Covering a helical surface where greasy side chains sit among charged ones is an awkward chemical problem: a binder has to bury the nonpolar patches without stranding the polar groups around them. That was the situation on this target, a transposon-transfer assisting family protein from Eubacteriales, against which a series of nanobody variants was ranked. All structures and outcomes described here were predicted by a model, and none was measured in an experiment.

Target sequence: MMFTVEEMNLIRAMDHTCRRMAIFDIKTSIPNIEDHELKELCEKALKKISAMTDADFAAIDFAVYEEVEENE

Starting nanobody: QLQLVESGGGLVQAGGSMRLSCAASGTSYIQAMGWHRQAPGKQRELVARISNGITLYDDSVKGRFTISRDNTKNTVYLQMNSLKVEDTAVYYCAATVISFNGRILTRKEYWGQGTQVTVSS

The predicted pose of the binder on its target:
Amino acid sequence: MMFTVEEMNLIRAMDHTCRRMAIFDIKTSIPNIEDHELKELCEKALKKISAMTDADFAAIDFAVYEEVEENE
Amino acid sequence: QLQLVESGGGLVQAGGSMRLSCAASGTSYIQAMGWHRQAPGKQRELVARISNGITLYDDSVKGRFTISRDNTKNTVYLQMNSLKVEDTAVYYCAATVISFNGRILTRKEYWGQGTQVTVSS
Repeated sequence: MMFTVEEMNLIRAMDHTCRRMAIFDIKTSIPNIEDHELKELCEKALKKISAMTDADFAAIDFAVYEEVEENE
Repeated sequence: QLQLVESGGGLVQAGGSMRLSCAASGTSYIQAMGWHRQAPGKQRELVARISNGITLYDDSVKGRFTISRDNTKNTVYLQMNSLKVEDTAVYYCAATVISFNGRILTRKEYWGQGTQVTVSS
């Protein structure tokens, strides 16, 4: 599952210890979000995280842009 | 500016029950409350978390522990049944405040002082 840069930044700011924690944090935050664009971002990220397995989530490197900078 | 006051804890025999309480004082909206525990020589780990009626339990306590929250008192409870020696730990109350300033998301976690739970065989 591919995340956009905005989705990666969102997940980085949440509890991303494991898939269950990320789902909990994002899902329980949505009702309190007033900004429509941020709420939509959370909903999109939640949908993607929910569609993967725990193992798939655990394999994601949320620091992927650091690797790209290092190789240039 | 959130303070958490825990109560409960103490010594109990294996198979017994115990109820922990944690009251939050302050004016911040609390998105989630929960309990973590730290056994000697181990990292602090999640026990249970609750937000808007949605609960999350560590697998080691599922079916034995029940988390509940009274939003009118900003108080979270942990009912612990069928206690085992391996449940022995310092239990910490936690409260999560998530705030938004424009598009900047700030996640802050507040902790109580901890209460010792000791389960004897």

Numbering is sequential along each chain rather than by an antibody scheme, and residues belong to the nanobody unless marked as the target's.

In the starting design, CDR2 gathered R49, S51, I54 and L56 around target F24, while Y29 and Q31 of CDR1 met target N32 and T28. From CDR3, F100 lay against target I33 and L38, and L105 against target M14. R49, R103 and R107 paired with acidic target residues, and framework D59 with target R20. Each design was built on, and compared with, the best so far, called the incumbent.

## Design 1: S51I

S51I, in CDR2, gave a poorer predicted binder than the start. The serine had fitted against target F24 and T28, and with isoleucine the nanobody could not be placed with confidence. A bulky, beta-branched side chain probably had too little room so close to the helix.

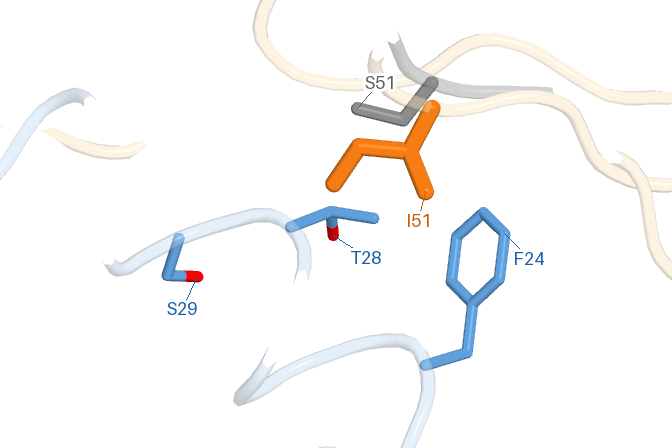
S51I overlaid on the incumbent's pose near target F24, T28 and S29, with the old side chain in gray, the new one in orange and target residues in blue. Here and below, any dashes link polar atoms that lie close in one sampled model; some don't hold up in repeat predictions, and the text doesn't count them.

## Design 2: R49S+Y57F

The CDR2 pair R49S+Y57F scored about level with the incumbent and was not kept. Serine gave up the arginine's salt bridges to target D15 and D25 and its contact with target M21, but still touched target F24, as A32 now did too. Position 57 hydrogen-bonded to target R20 through its backbone, so that bond survived removal of the hydroxyl. The R49 salt bridges appeared dispensable in this combination.

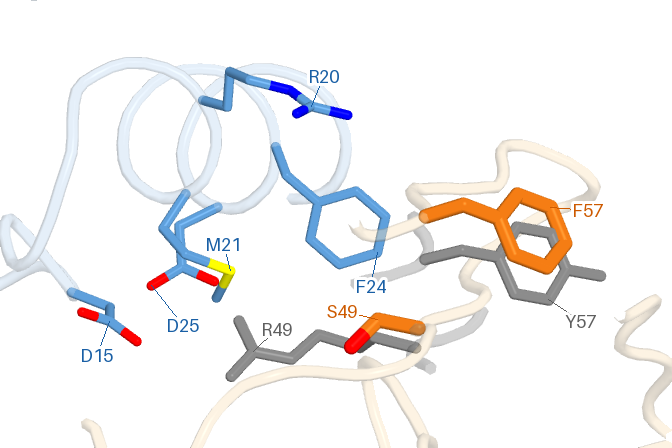
R49S+Y57F with target D15, R20, M21, F24 and D25.

## Design 3: S51I+R107G

Combining S51I with R107G in CDR3 was a predicted loss. R107 had rested on target D15 and paired with target D25, neither of which a glycine could be expected to reproduce. No reliable binding geometry emerged, and since S51I had already done that alone, the cost of R107G could not be separated out.

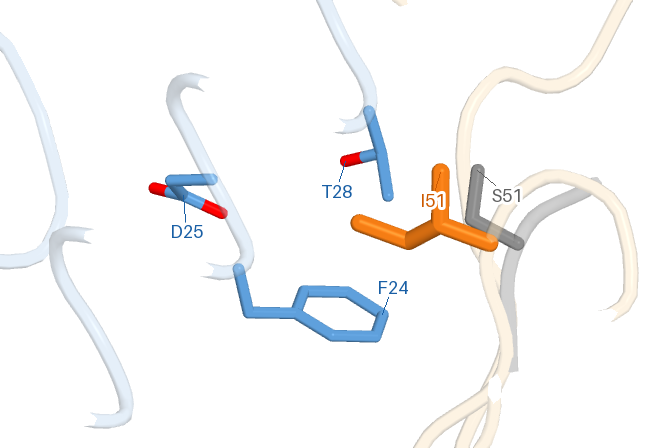
S51I superimposed on the incumbent's pose, beside target F24, D25 and T28.

## Design 4: L56V

With L56V in CDR2, the nanobody was expected to be a weaker binder. Leucine had packed against target R20 and F24, whereas the valine variant's placement was too uncertain to read. Valine is a carbon shorter and branches next to the backbone, so it may have fallen short of that surface.

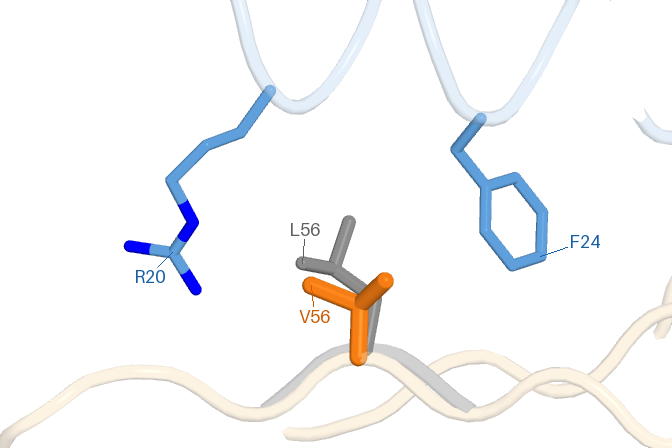
L56V laid onto the incumbent's pose, with target R20 and F24.

## Design 5: F100P+L105Y

F100P+L105Y, both in CDR3, scored below the incumbent. F100 had covered target I33 and L38, and L105 had touched target M14, but the variant yielded no trustworthy complex. Proline removes an aromatic ring and constrains the loop, while tyrosine adds bulk, and either could have been responsible.

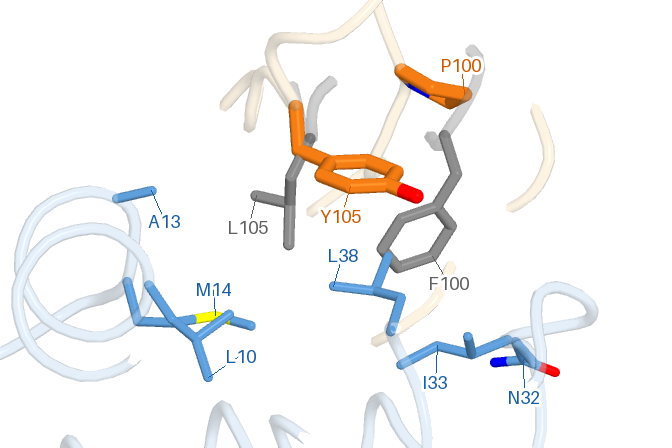
F100P+L105Y overlaid on the incumbent's pose among target L10, A13, M14, N32, I33 and L38.

## Design 6: S51G

S51G was a better predicted binder and became the incumbent. Glycine only grazed target F24 and T28, where serine had packed, but A32 came into contact with target F24, and the Q31 hydrogen bond to the target backbone moved from T28 to D25. Removing the side chain plausibly let neighbouring CDR1 settle onto the helix, which would also fit the predicted loss with isoleucine.

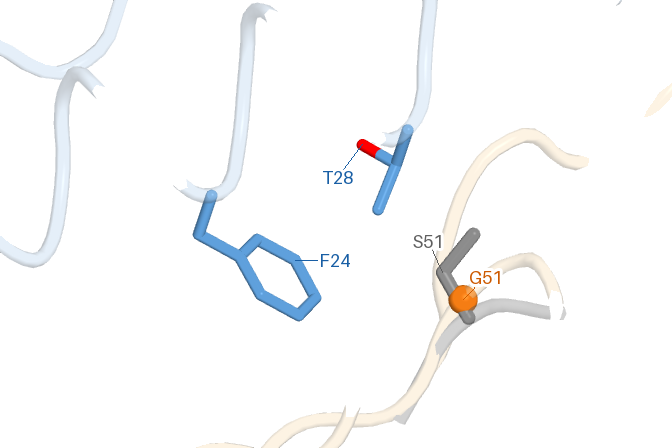
S51G next to target F24 and T28.

## Design 7: R103G

R103G in CDR3 left the prediction essentially unchanged and was not carried forward. In the incumbent, R103 formed a salt bridge with target E6. Glycine merely brushed target D35, and R49 also lost its pairing with target D15. Exposed salt bridges often contribute little because water competes for the charges, which may have applied here.

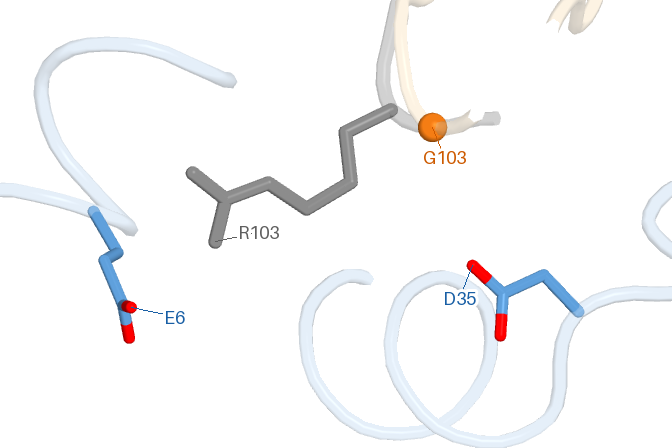
R103G with target E6 and D35.

## Design 8: L105V+K108Y

The CDR3 pair L105V+K108Y brought a large predicted gain, and both mutations joined S51G in the incumbent. Leucine had lain on target A13 and M14, and valine lay on target A13 and L38. Q31 gained a hydrogen bond to target N32 as Y29 lost its own, F100 reached target S29, and R49 let go of target D15 and D25.

The smaller hydrophobe may have allowed CDR3 to reseat. Position 108 made no consistent target contact before or after, but tyrosine could have influenced the loop's shape, so the credit belonged to the pair.

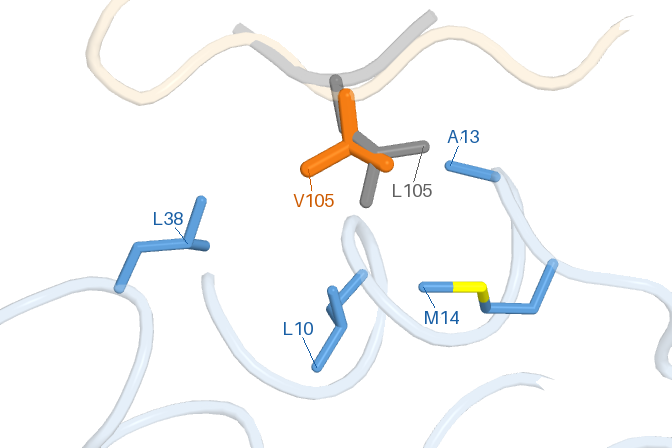
L105V among target L10, A13, M14 and L38.

## Design 9: Q31H+R107H

Q31H+R107H, spanning CDR1 and CDR3, was a poorer predicted binder. Q31 had hydrogen-bonded to target T28, S29 and N32 and the backbone of target D25, and of these histidine retained only the bond to T28. H107 still touched target M14, but a hydrogen bond to target D25 replaced the salt bridges to target D15 and D25. Histidine, shorter than arginine and mostly neutral, likely suited that acidic patch less well.

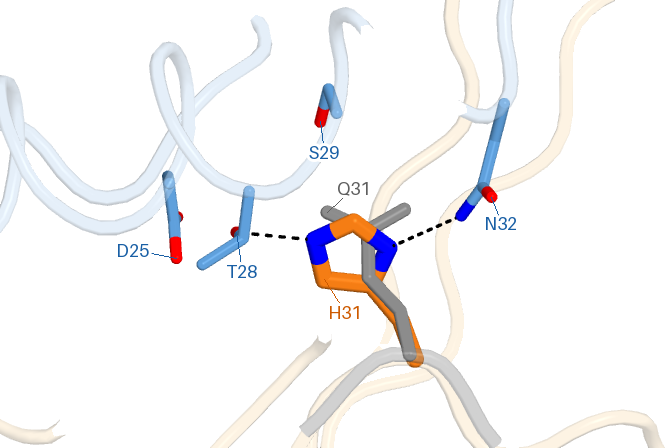
Q31H facing target D25, T28, S29 and N32.

## Design 10: N52S+R107Y

N52S+R107Y scored far below the incumbent. In CDR2, serine preserved the asparagine's hydrogen bond to the backbone of target T28 and added packing there. Y107 lay against target A13 and M14 and bonded to target S29, but the salt bridges were gone. Q31 and F100 also stopped packing against target S29, and Q31 lost its bond to target N32. The tyrosine looked the likelier cause, though it was not tested alone.

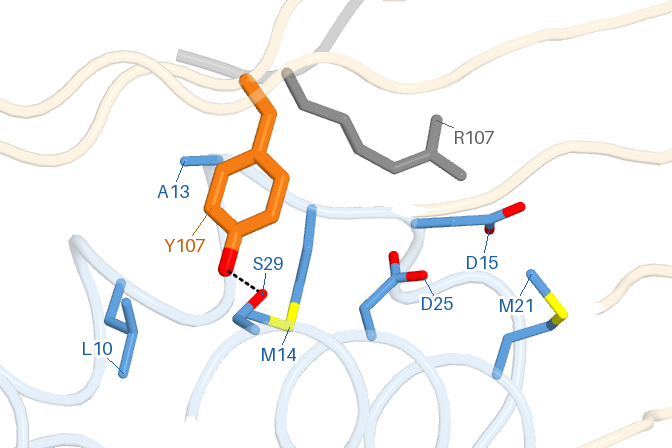
R107Y with target L10, A13, M14, D15, M21, D25 and S29.

## Design 11: Q31N+L56I

A predicted loss followed from Q31N+L56I. Asparagine carries the same amide on a shorter arm, and of the glutamine's hydrogen bonds it held only that to target S29. Isoleucine stayed on target R20 and F24 but left target M21. N52 and I54 lost contacts with target T28, and V105 with target L38, which new contacts from Y29 and I98 apparently did not offset.

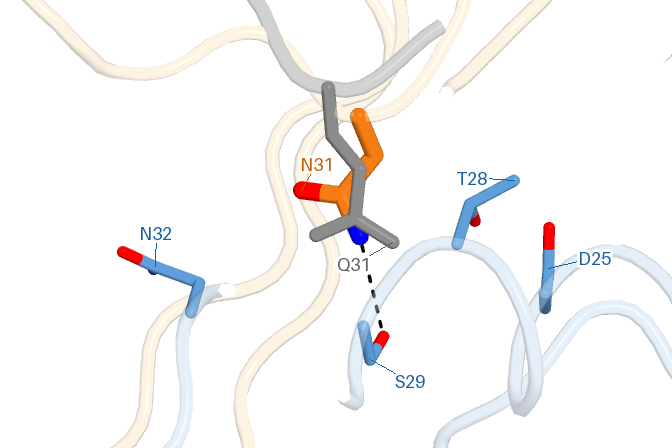
Q31N beside target D25, T28, S29 and N32.

## Design 12: L56I

L56I alone was also expected to be a weaker binder. Leucine had spanned target R20, M21 and F24, whereas isoleucine reached only the phenylalanine, and Q31 lost its hydrogen bond to target N32. Since the two side chains are isomers, this pointed to shape: as with valine, branching near the backbone seemed a poor match.

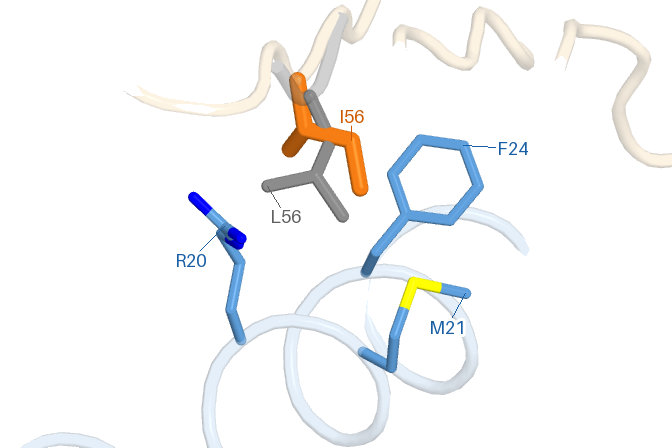
L56I against target R20, M21 and F24.

## Design 13: T96I+R103K

T96I+R103K, both in CDR3, scored above the incumbent and replaced it. Neither threonine nor isoleucine at 96 had a lasting contact with the target. R103 had by then been paired with target E6 and E37, while lysine scarcely reached the latter. R49 regained its salt bridge to target D15, and Q31 lost its bond to the backbone of target D25. These contacts did not explain the gain, and neither mutation could be singled out.

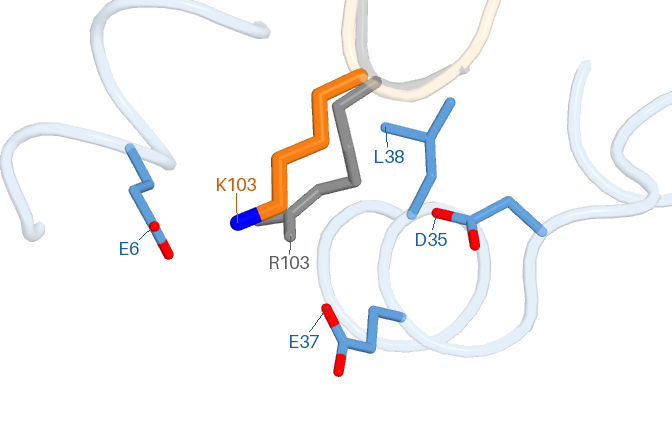
R103K near target E6, D35, E37 and L38.

## Design 14: Q31N+L56A

Q31N+L56A was a much poorer predicted binder. Asparagine bonded to target T28 and S29 but missed target N32. Alanine gave up nearly all the leucine's packing, leaving a faint touch on target M21. The salt bridge from D59 to target R20 disappeared too, as did the N52 and I54 contacts with target T28, suggesting that the CDR2 side of the interface had loosened.

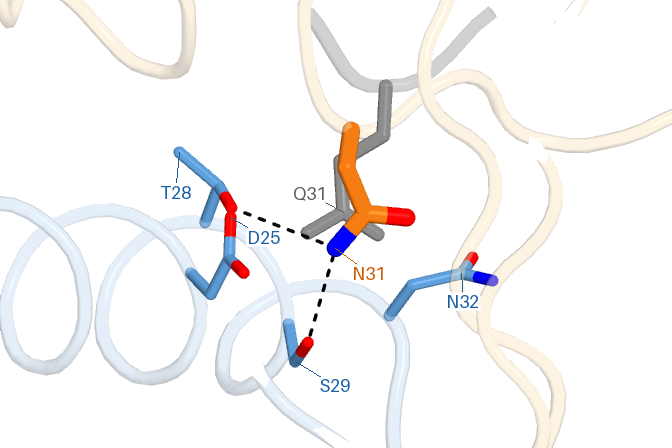
Q31N with target D25, T28, S29 and N32.

## Design 15: Q31H+R107Y

Q31H+R107Y produced a large predicted loss. Histidine again lacked the hydrogen bonds to target S29 and N32. Tyrosine packed against target M14 and D15 as arginine had, but offered no charge to the aspartates. R49 picked up a salt bridge to target D25, which evidently did not make up for the combined changes.

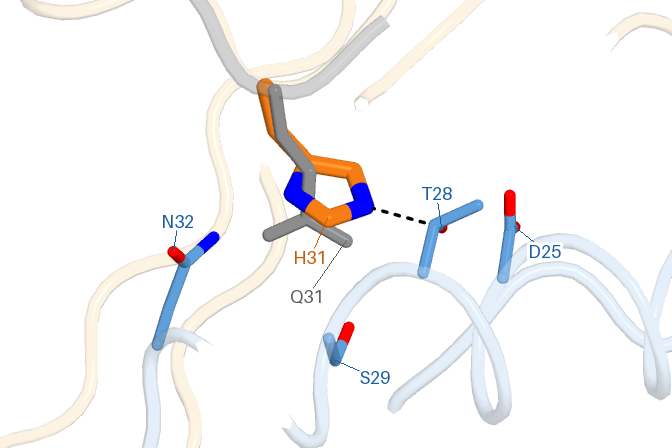
Q31H alongside target D25, T28, S29 and N32.

## Design 16: F100A+R107K

With F100A+R107K, the nanobody was expected to be a far weaker binder. F100 had covered target S29, N32, I33 and L38, and R107 had bridged target D15 and D25. The variant could not be positioned reliably. Keeping a positive charge at 107 was therefore not enough in this pair, although the missing ring might have accounted for the loss by itself.

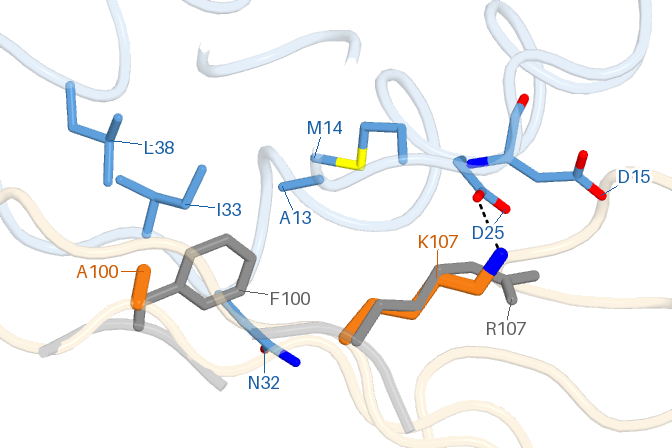
F100A+R107K superimposed on the incumbent's pose, with target A13, M14, D15, D25, N32, I33 and L38.

## Design 17: Q31H+G102M

Q31H+G102M scored below the incumbent. Position 102 in CDR3 only skimmed target D35 and L38, whether glycine or methionine. Histidine once more dropped the bonds to target S29 and N32, and Y29 came off the latter. E109 moved near the like-charged target D15, while K62 moved away from target R20. The thinner hydrogen bonding was a plausible cause, though losing a flexible glycine could also have mattered.

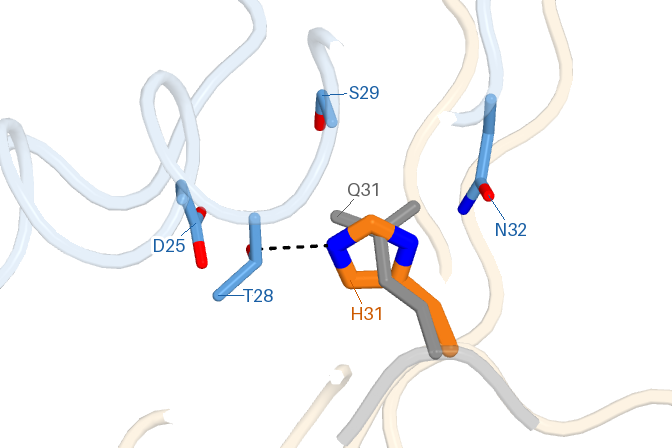
Q31H near target D25, T28, S29 and N32.

## The overall best and what this target wants

The best was design 13, carrying S51G+T96I+R103K+L105V+K108Y. It was a far better predicted binder than the start, and its interface was modelled with confidence.

Final sequence: QLQLVESGGGLVQAGGSMRLSCAASGTSYIQAMGWHRQAPGKQRELVARIGNGITLYDDSVKGRFTISRDNTKNTVYLQMNSLKVEDTAVYYCAAIVISFNGKIVTRYEYWGQGTQVTVSS

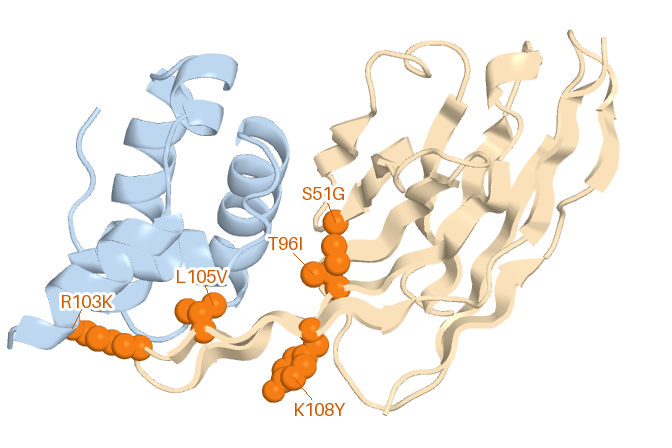
The whole final complex, with the target in pale blue, the nanobody in pale orange and side chains that differ from the start as orange spheres.

The predictions favored hydrophobic cover in two areas: I54 and a leucine at 56 around target F24, and an aromatic F100 with a compact V105 around target L38. Beside the first, they preferred glycine at 51, probably for clearance. Among polar residues, they favored glutamine at 31, long enough to bond with target T28, S29 and N32, and arginine at 107, pairing with target D15 and D25. The preferences at 51 and 56 rested on single mutations, while those at 31, 100, 105 and 107 were inferred from pairs, and I54 was never varied.

The changes to avoid, by these predictions, were bulk at 51, shorter or beta-branched residues at 56, histidine or asparagine at 31, removal of the ring at 100, and replacement of R107, notably by tyrosine. Salt bridges from positions 49 and 103 appeared expendable, so where a charge sat seemed to matter more than having many charge pairs.